The target was a gamma-glutamylcyclotransferase family protein from Pseudomonadota.

Target sequence: MHKVFVFGTLKEGFPNFKTNKGIRYRGDFKTKERYPLYLVGERFSPWLVLQSGEGYPVKGQVFEVSDNVLAEMDALERITAVDGYRKVSVPVICLESGDEINVLAYGKPPEMLQSVEVMQELAGEYGLEHAALYRSRSAT

Starting minibinder sequence: MTVRIVAYDKKTGRIFVEDLEVEDGLSYDELRDVIEEYAEENGVTYDLDLLDTATNEIYAYKIDEYGRTSFEKYGGDYDDDDN

Co-folded model of the target and the binder:
Amino acid sequence: MHKVFVFGTLKEGFPNFKTNKGIRYRGDFKTKERYPLYLVGERFSPWLVLQSGEGYPVKGQVFEVSDNVLAEMDALERITAVDGYRKVSVPVICLESGDEINVLAYGKPPEMLQSVEVMQELAGEYGLEHAALYRSRSAT
Amino acid sequence: MTVRIVAYDKKTGRIFVEDLEVEDGLSYDELRDVIEEYAEENGVTYDLDLLDTATNEIYAYKIDEYGRTSFEKYGGDYDDDDN
Repeated sequence: MHKVFVFGTLKEGFPNFKTNKGIRYRGDFKTKERYPLYLVGERFSPWLVLQSGEGYPVKGQVFEVSDNVLAEMDALERITAVDGYRKVSVPVICLESGDEINVLAYGKPPEMLQSVEVMQELAGEYGLEHAALYRSRSAT
Repeated sequence: MTVRIVAYDKKTGRIFVEDLEVEDGLSYDELRDVIEEYAEENGVTYDLDLLDTATNEIYAYKIDEYGRTSFEKYGGDYDDDDN
């Protein structure tokens, strides 16, 4: 089983949760380090930018996934594509217990910001008001 | 119940949010009336979203160049590259 940190539309309580095949691990988490969190482009896509020390601690949730589910998530996040996400290990802290664990996350390298429009910097939290702006690639 | 109206203001780069209290159990057409009235009262000429906070359902309210409006529930299929 792998632990994956989600911070956007796949969170429990968000519209995309029904496609999340993971099992929720404990309560709420935040990243130990600061990361920029943006809404990007006309789709208002949430980007966790892999430049630690900038931005804010990012709130999210952790899910346990099998090898097969992780492979599906890797394909969904297009981790081998030039414009896709990068899978990294990051330390996160359980908000309820203070326990620190290392988990997988999907982020964008900071150089990708040069080719996109940043619509909003978020203060470490992707909320339902941000999800309301989100548009899928197929919903154009 | 609360419905949340959301928009992106391109001039300021800020997300605009306003919560409205409405009756529980409004139909699709009643929710459309709520956001249309809001848009008229506030002189809105750009697209809005309505979030039903009881169900977490999102509706897109769009205004075209002829002033014709649409109100569509956001689709059920989710993007292949978001988390």

All structures and outcomes described here were predicted by a model, and none was tested in an experiment.

## Step 1: position 82

The first mutation was D to P at position 82, in the binder's tail, where the aspartate formed a salt bridge with target R43 and a hydrogen bond with target Y134. Proline was predicted to be tolerated, and the starting design remained the template, the best design so far. The model could not place the variant reliably, so contacts did not explain the tolerance.

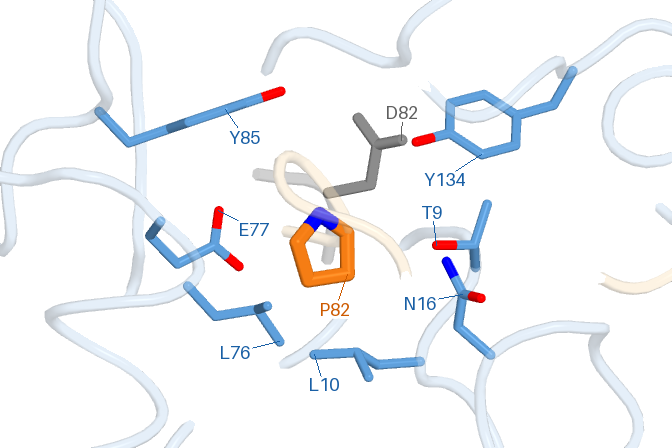
D to P at position 82, with the old side chain gray, the new one orange and target residues, including Y85 and Y134, blue. Each close-up shows one of several predicted models, with close polar atoms joined by dashes; only those that persist from model to model count as bonds in the text.

## Step 2: position 8

Y to V at position 8 replaced a tyrosine in the first strand that lay against target F44 and M119 and hydrogen-bonded to the M119 backbone. The mutation was expected to hurt and was dropped. The variant's placement was uncertain, but valine probably lacked the reach of the ring and had no hydroxyl to offer.

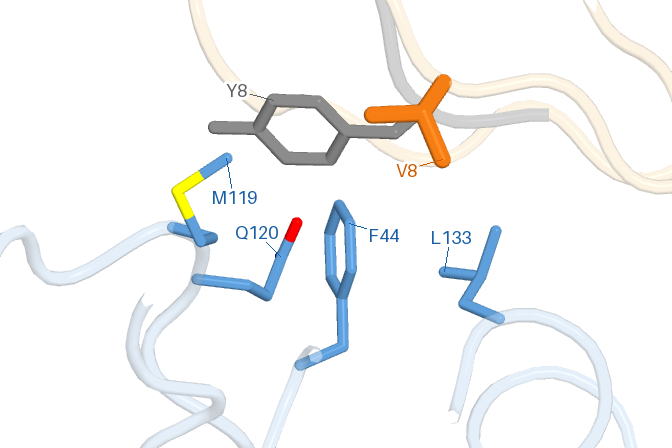
V in place of Y at position 8, overlaid on the earlier pose beside target F44, M119, Q120 and L133.

## Step 3: position 15

In the second strand, I to S at position 15 removed a side chain that rested on target Q120 and L133. By the model, this variant was less likely to bind, so isoleucine stayed. No dependable binding geometry emerged, though a small polar serine would plausibly cover target L133 poorly.

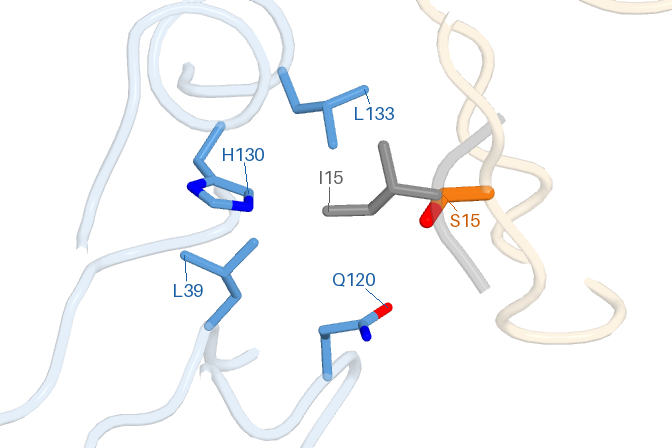
I to S at position 15, overlaid on the earlier pose with target L39, Q120, H130 and L133.

## Step 4: position 49

D to R at position 49 reversed a charge in the third strand, where the aspartate touched target A132 and formed a salt bridge with target R135. This was predicted to boost binding, and the variant became the template.

The arginine kept the contact with target A132 and hydrogen-bonded to its backbone, while the binder's tail gained contacts with target P46, Y106 and R137. Reaching the backbone with a long hydrogen-bond donor apparently outweighed sitting near the like charge of target R135.

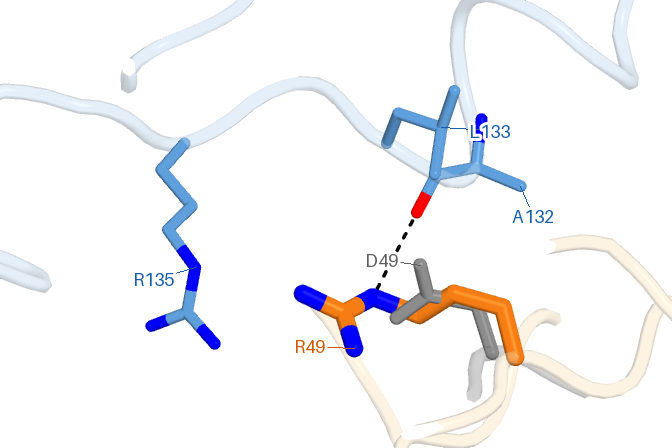
D to R at position 49, with target A132, L133 and R135.

## Step 5: position 74

Y to V at position 74 shortened a residue in the fifth strand that lay against target Y134 and R135 and hydrogen-bonded to their backbone. The mutation was expected to help greatly and was carried forward.

Valine still touched target R135, and its own backbone now bonded to that of target S136. Binder Y8 and R49 both gained contacts with target L133, although some contacts elsewhere were lost. A compact, strand-favoring residue may have let the two backbones settle together more comfortably.

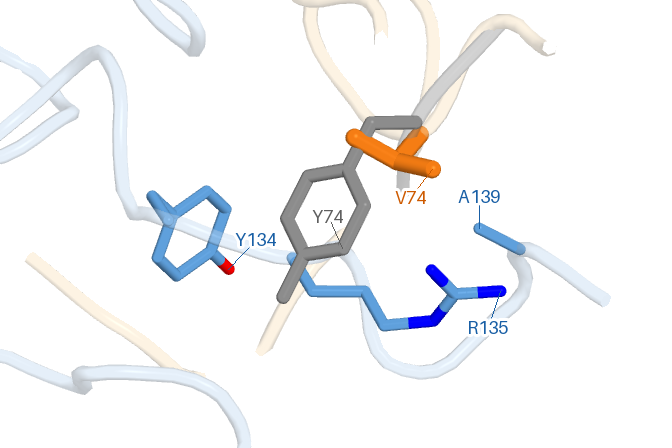
Y to V at position 74, with the old binder overlaid on the new pose near target Y134, R135 and A139.

## Step 6: position 62

K to E at position 62 replaced a lysine in the fourth strand that sat near the like charge of target R135. The reversal was predicted to diminish binding, and the template kept lysine. Glutamate found no lasting partner, and binder N56 and I58 lost contacts with target F14 and Y134, respectively. Those shifts may have cost more than any relief of repulsion gained.

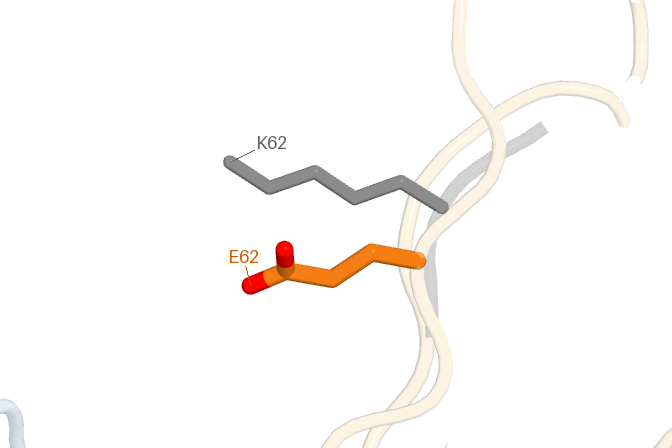
K to E at position 62, with no target residue near enough to draw.

## Step 7: position 14

R to E at position 14 altered a residue in the second strand that had no stable contact with the target. It was predicted to be harmless but was not adopted. Glutamate made no stable contact either, suggesting that charge mattered little here.

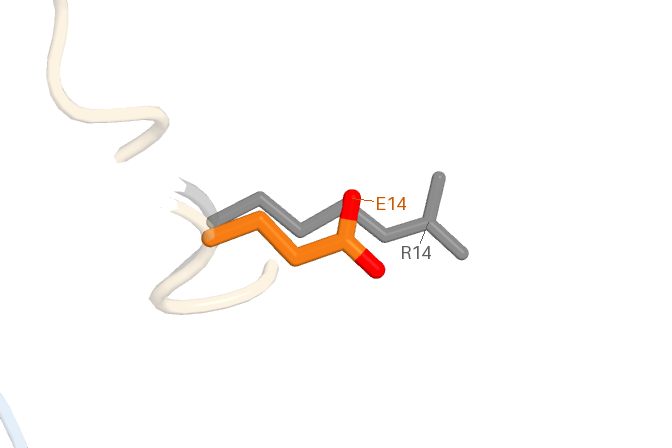
R to E at position 14, with no target residue within drawing range.

## Step 8: position 8

Y to H at position 8 exchanged one ring for another. In this template the tyrosine touched target F44, M119 and L133 and bonded to the M119 backbone. Histidine was predicted to be highly damaging and was discarded. It still met target F44 and L133 but lost M119 altogether, which suggested that an aromatic ring was insufficient without tyrosine's length and hydroxyl.

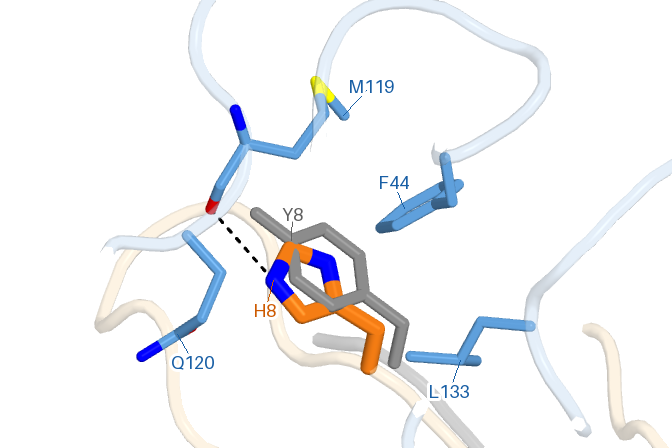
Y to H at position 8, with target F44, M119, Q120 and L133.

## Step 9: position 73

K to R at position 73 preserved the charge of a residue in the fifth strand that only grazed target A139. The model rated the variant less likely to bind, leaving the template unchanged. Arginine held no persistent contact. The binder's tail gained some, but binder V74 lost its contact with target R135, as did binder I58 with target Y134, so the cost was probably indirect.

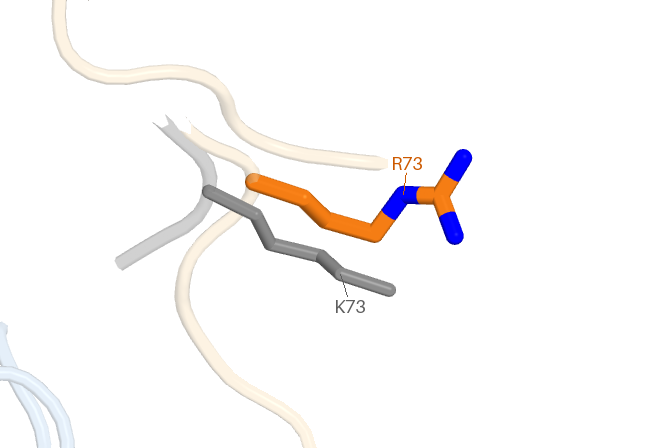
K to R at position 73, with no target residue close enough to show.

## Step 10: position 58

I to M at position 58 changed a residue in the fourth strand that nestled among target P15, A132 and Y134. Methionine was expected to hurt considerably and was not kept.

It touched target L128, A131 and A132, leaving P15 and Y134, and the salt bridge from binder E72 to target R135 disappeared. Both side chains are hydrophobic, so isoleucine's shorter, branched shape was likely what suited this site.

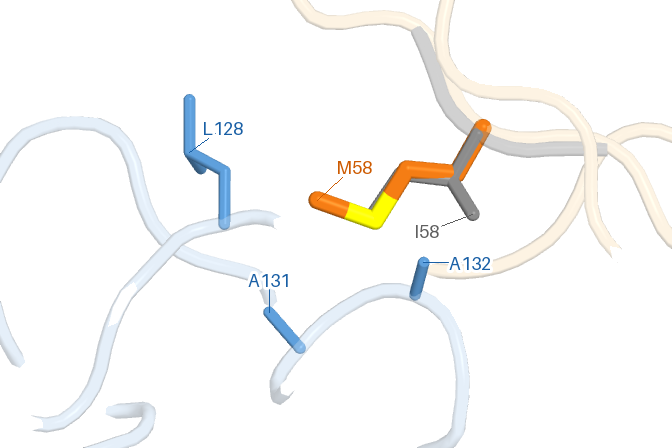
I to M at position 58, with the old binder overlaid on the new pose near target L128, A131 and A132.

## Step 11: position 6

V to N at position 6 put an amide in the first strand, where valine sat against target A132 and L133. This was predicted to diminish binding sharply, and valine was retained. The model settled on no reliable complex. A polar group would presumably be costly to bury against those nonpolar side chains.

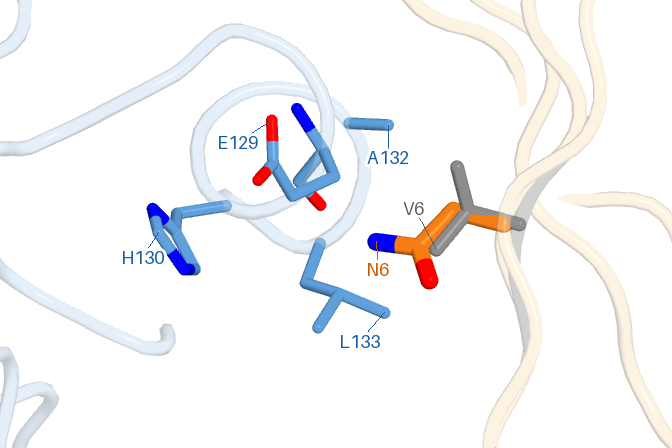
V to N at position 6, overlaid on the earlier pose with target E129, H130, A132 and L133.

## Step 12: position 72

E to Q at position 72 neutralized a residue in the fifth strand that formed a salt bridge with target R135. The variant was far less likely to bind, by the model, and was set aside. Glutamine made no lasting contact, and binder N56 and I58 also lost contacts. Because the two side chains are similar in size, the missing charge was the likely cause.

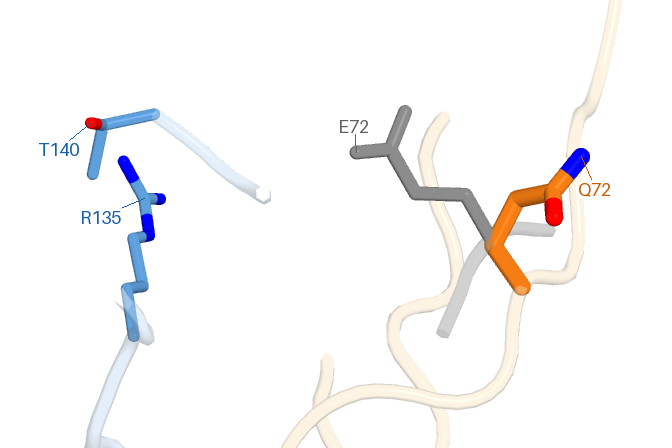
E to Q at position 72, with target R135 and T140.

## Step 13: position 17

V to Y at position 17 enlarged a residue in the second strand that just brushed target E129. Tyrosine was predicted to be advantageous and joined the template. It lay against target E129, which binder I15 now touched as well, while binder G13 lost its hydrogen bond to target Q120. The larger side chain probably helped by covering more of this target helix.

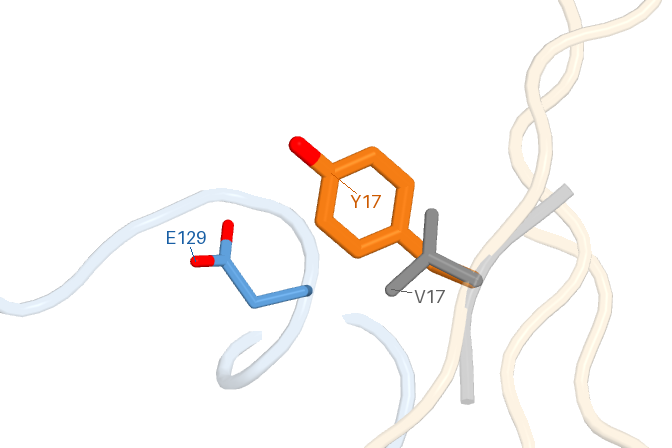
V to Y at position 17, with target E129.

## Step 14: position 62

K to E at position 62 was repeated on the updated template, where the lysine still sat near target R135. This time it was predicted to be tolerated, and the template stayed as it was. Glutamate did form a salt bridge with target R135. That may have added little because binder E72 already paired with the same arginine.

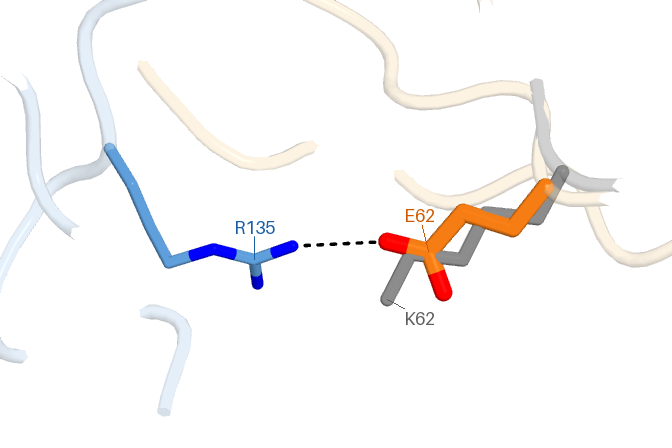
K to E at position 62, with target R135.

## Step 15: position 14

R to E at position 14 was also repeated, with the arginine still lacking a regular target partner. The mutation was expected neither to help nor to hurt and was not carried forward. Glutamate again stayed unengaged, consistent with a side chain outside the interface.

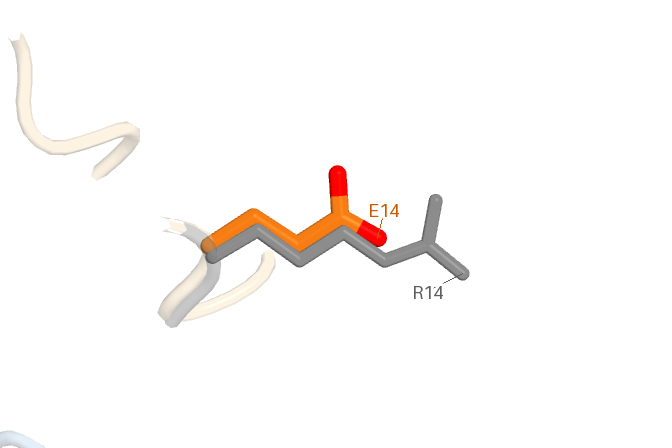
R to E at position 14, with no target residue near enough to appear.

## Step 16: position 49

R to F at position 49 replaced the arginine that touched target A132 and L133 and by now hydrogen-bonded to the backbone of target A132, L133 and Y134. Phenylalanine was predicted to be very harmful, so arginine stayed. The variant could not be positioned with confidence. Its ring removed the like charge near target R135 but could donate no hydrogen bonds, which was probably the greater loss.

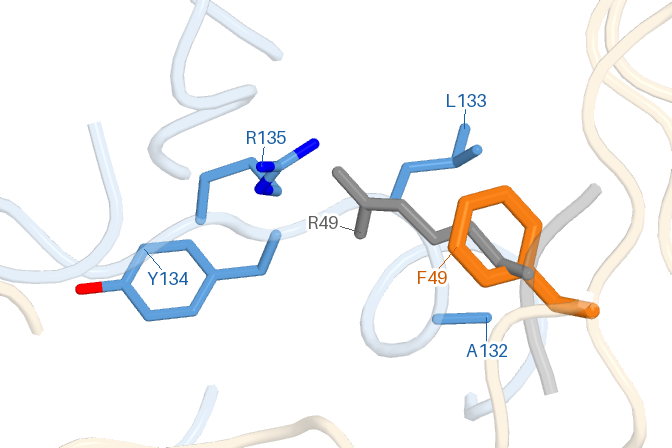
R to F at position 49, with target A132, L133, Y134 and R135.

## Step 17: position 8

Y to K at position 8 put a flexible, charged chain where tyrosine met target F44, M119 and L133 and bonded to the M119 backbone. By the model, the variant was much less likely to bind, and it was dropped. Its bound arrangement was unresolved, but lysine presumably made a poor substitute for a flat ring on this hydrophobic patch.

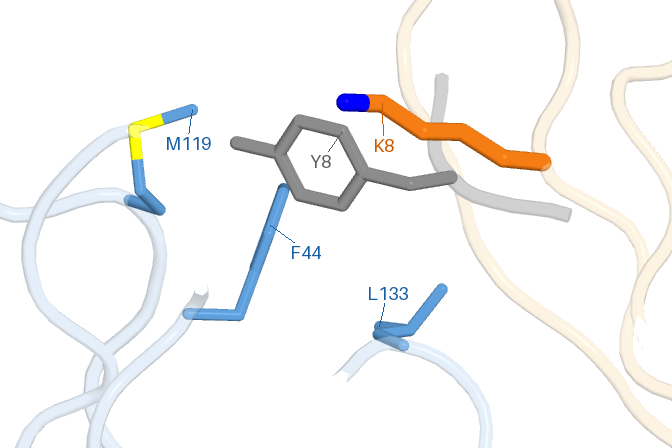
Y to K at position 8, with target F44, M119 and L133.

## Step 18: position 49

R to D at position 49 restored the starting residue in place of the arginine that bonded to the target backbone from A132 to Y134. The reversion was predicted to be severely damaging and was not adopted.

Aspartate touched target A132 and regained its salt bridge with target R135, but the backbone bonds vanished and binder E72 lost its own bridge to that arginine. As in step 4, backbone hydrogen bonding seemed more valuable here than a complementary charge.

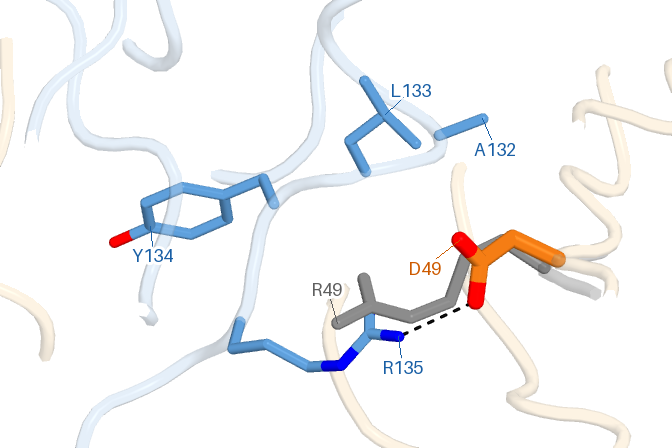
R to D at position 49, with target A132, L133, Y134 and R135.

## The resulting design

The best design was the template from step 13, which combined D to R at position 49, Y to V at position 74 and V to Y at position 17. By the model, it was far more likely to bind than the starting design, and its interface was predicted with confidence.

Final sequence: MTVRIVAYDKKTGRIFYEDLEVEDGLSYDELRDVIEEYAEENGVTYDLRLLDTATNEIYAYKIDEYGRTSFEKVGGDYDDDDN

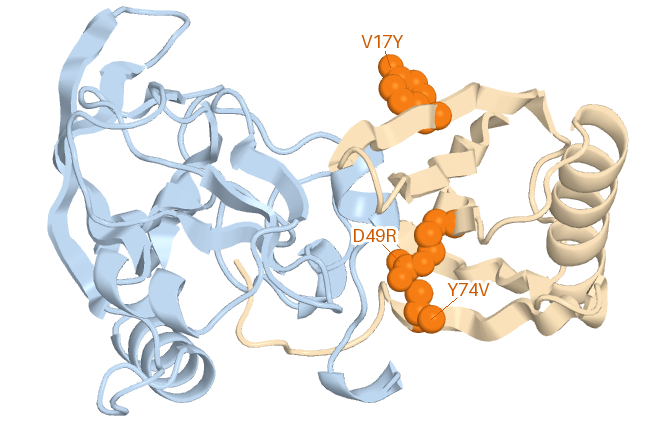
The whole final complex, with the target pale blue, the binder pale orange and the side chains that differ from the start as orange spheres.

## What the predictions favored

The predictions favored a binder whose strands covered the target from L128 to S136. Around target A132 and L133, they preferred branched hydrophobic residues: valine at binder position 6 and isoleucine at 15 and 58. Position 8 called for tyrosine, whose ring met target F44 and which also bonded to the target M119 backbone. Another tyrosine, at 17, extended the coverage of target E129.

Near target R135, the preferred binder residues were arginine at 49 to donate hydrogen bonds to the backbone, glutamate at 72 for the salt bridge, and a compact valine at 74. The binder's acidic tail paired with target R43 and R137, although the tolerance of proline at 82 left its importance uncertain. Position 14 accepted either charge.

The model disfavored polar replacements at binder positions 6 and 15, every tested substitute for tyrosine at 8, methionine at 58, aspartate or phenylalanine at 49, glutamine at 72 and arginine at 73. Charge matching alone was a poor guide: near target R135, an acid was favored at position 72, neutral at best at 62 and disfavored at 49.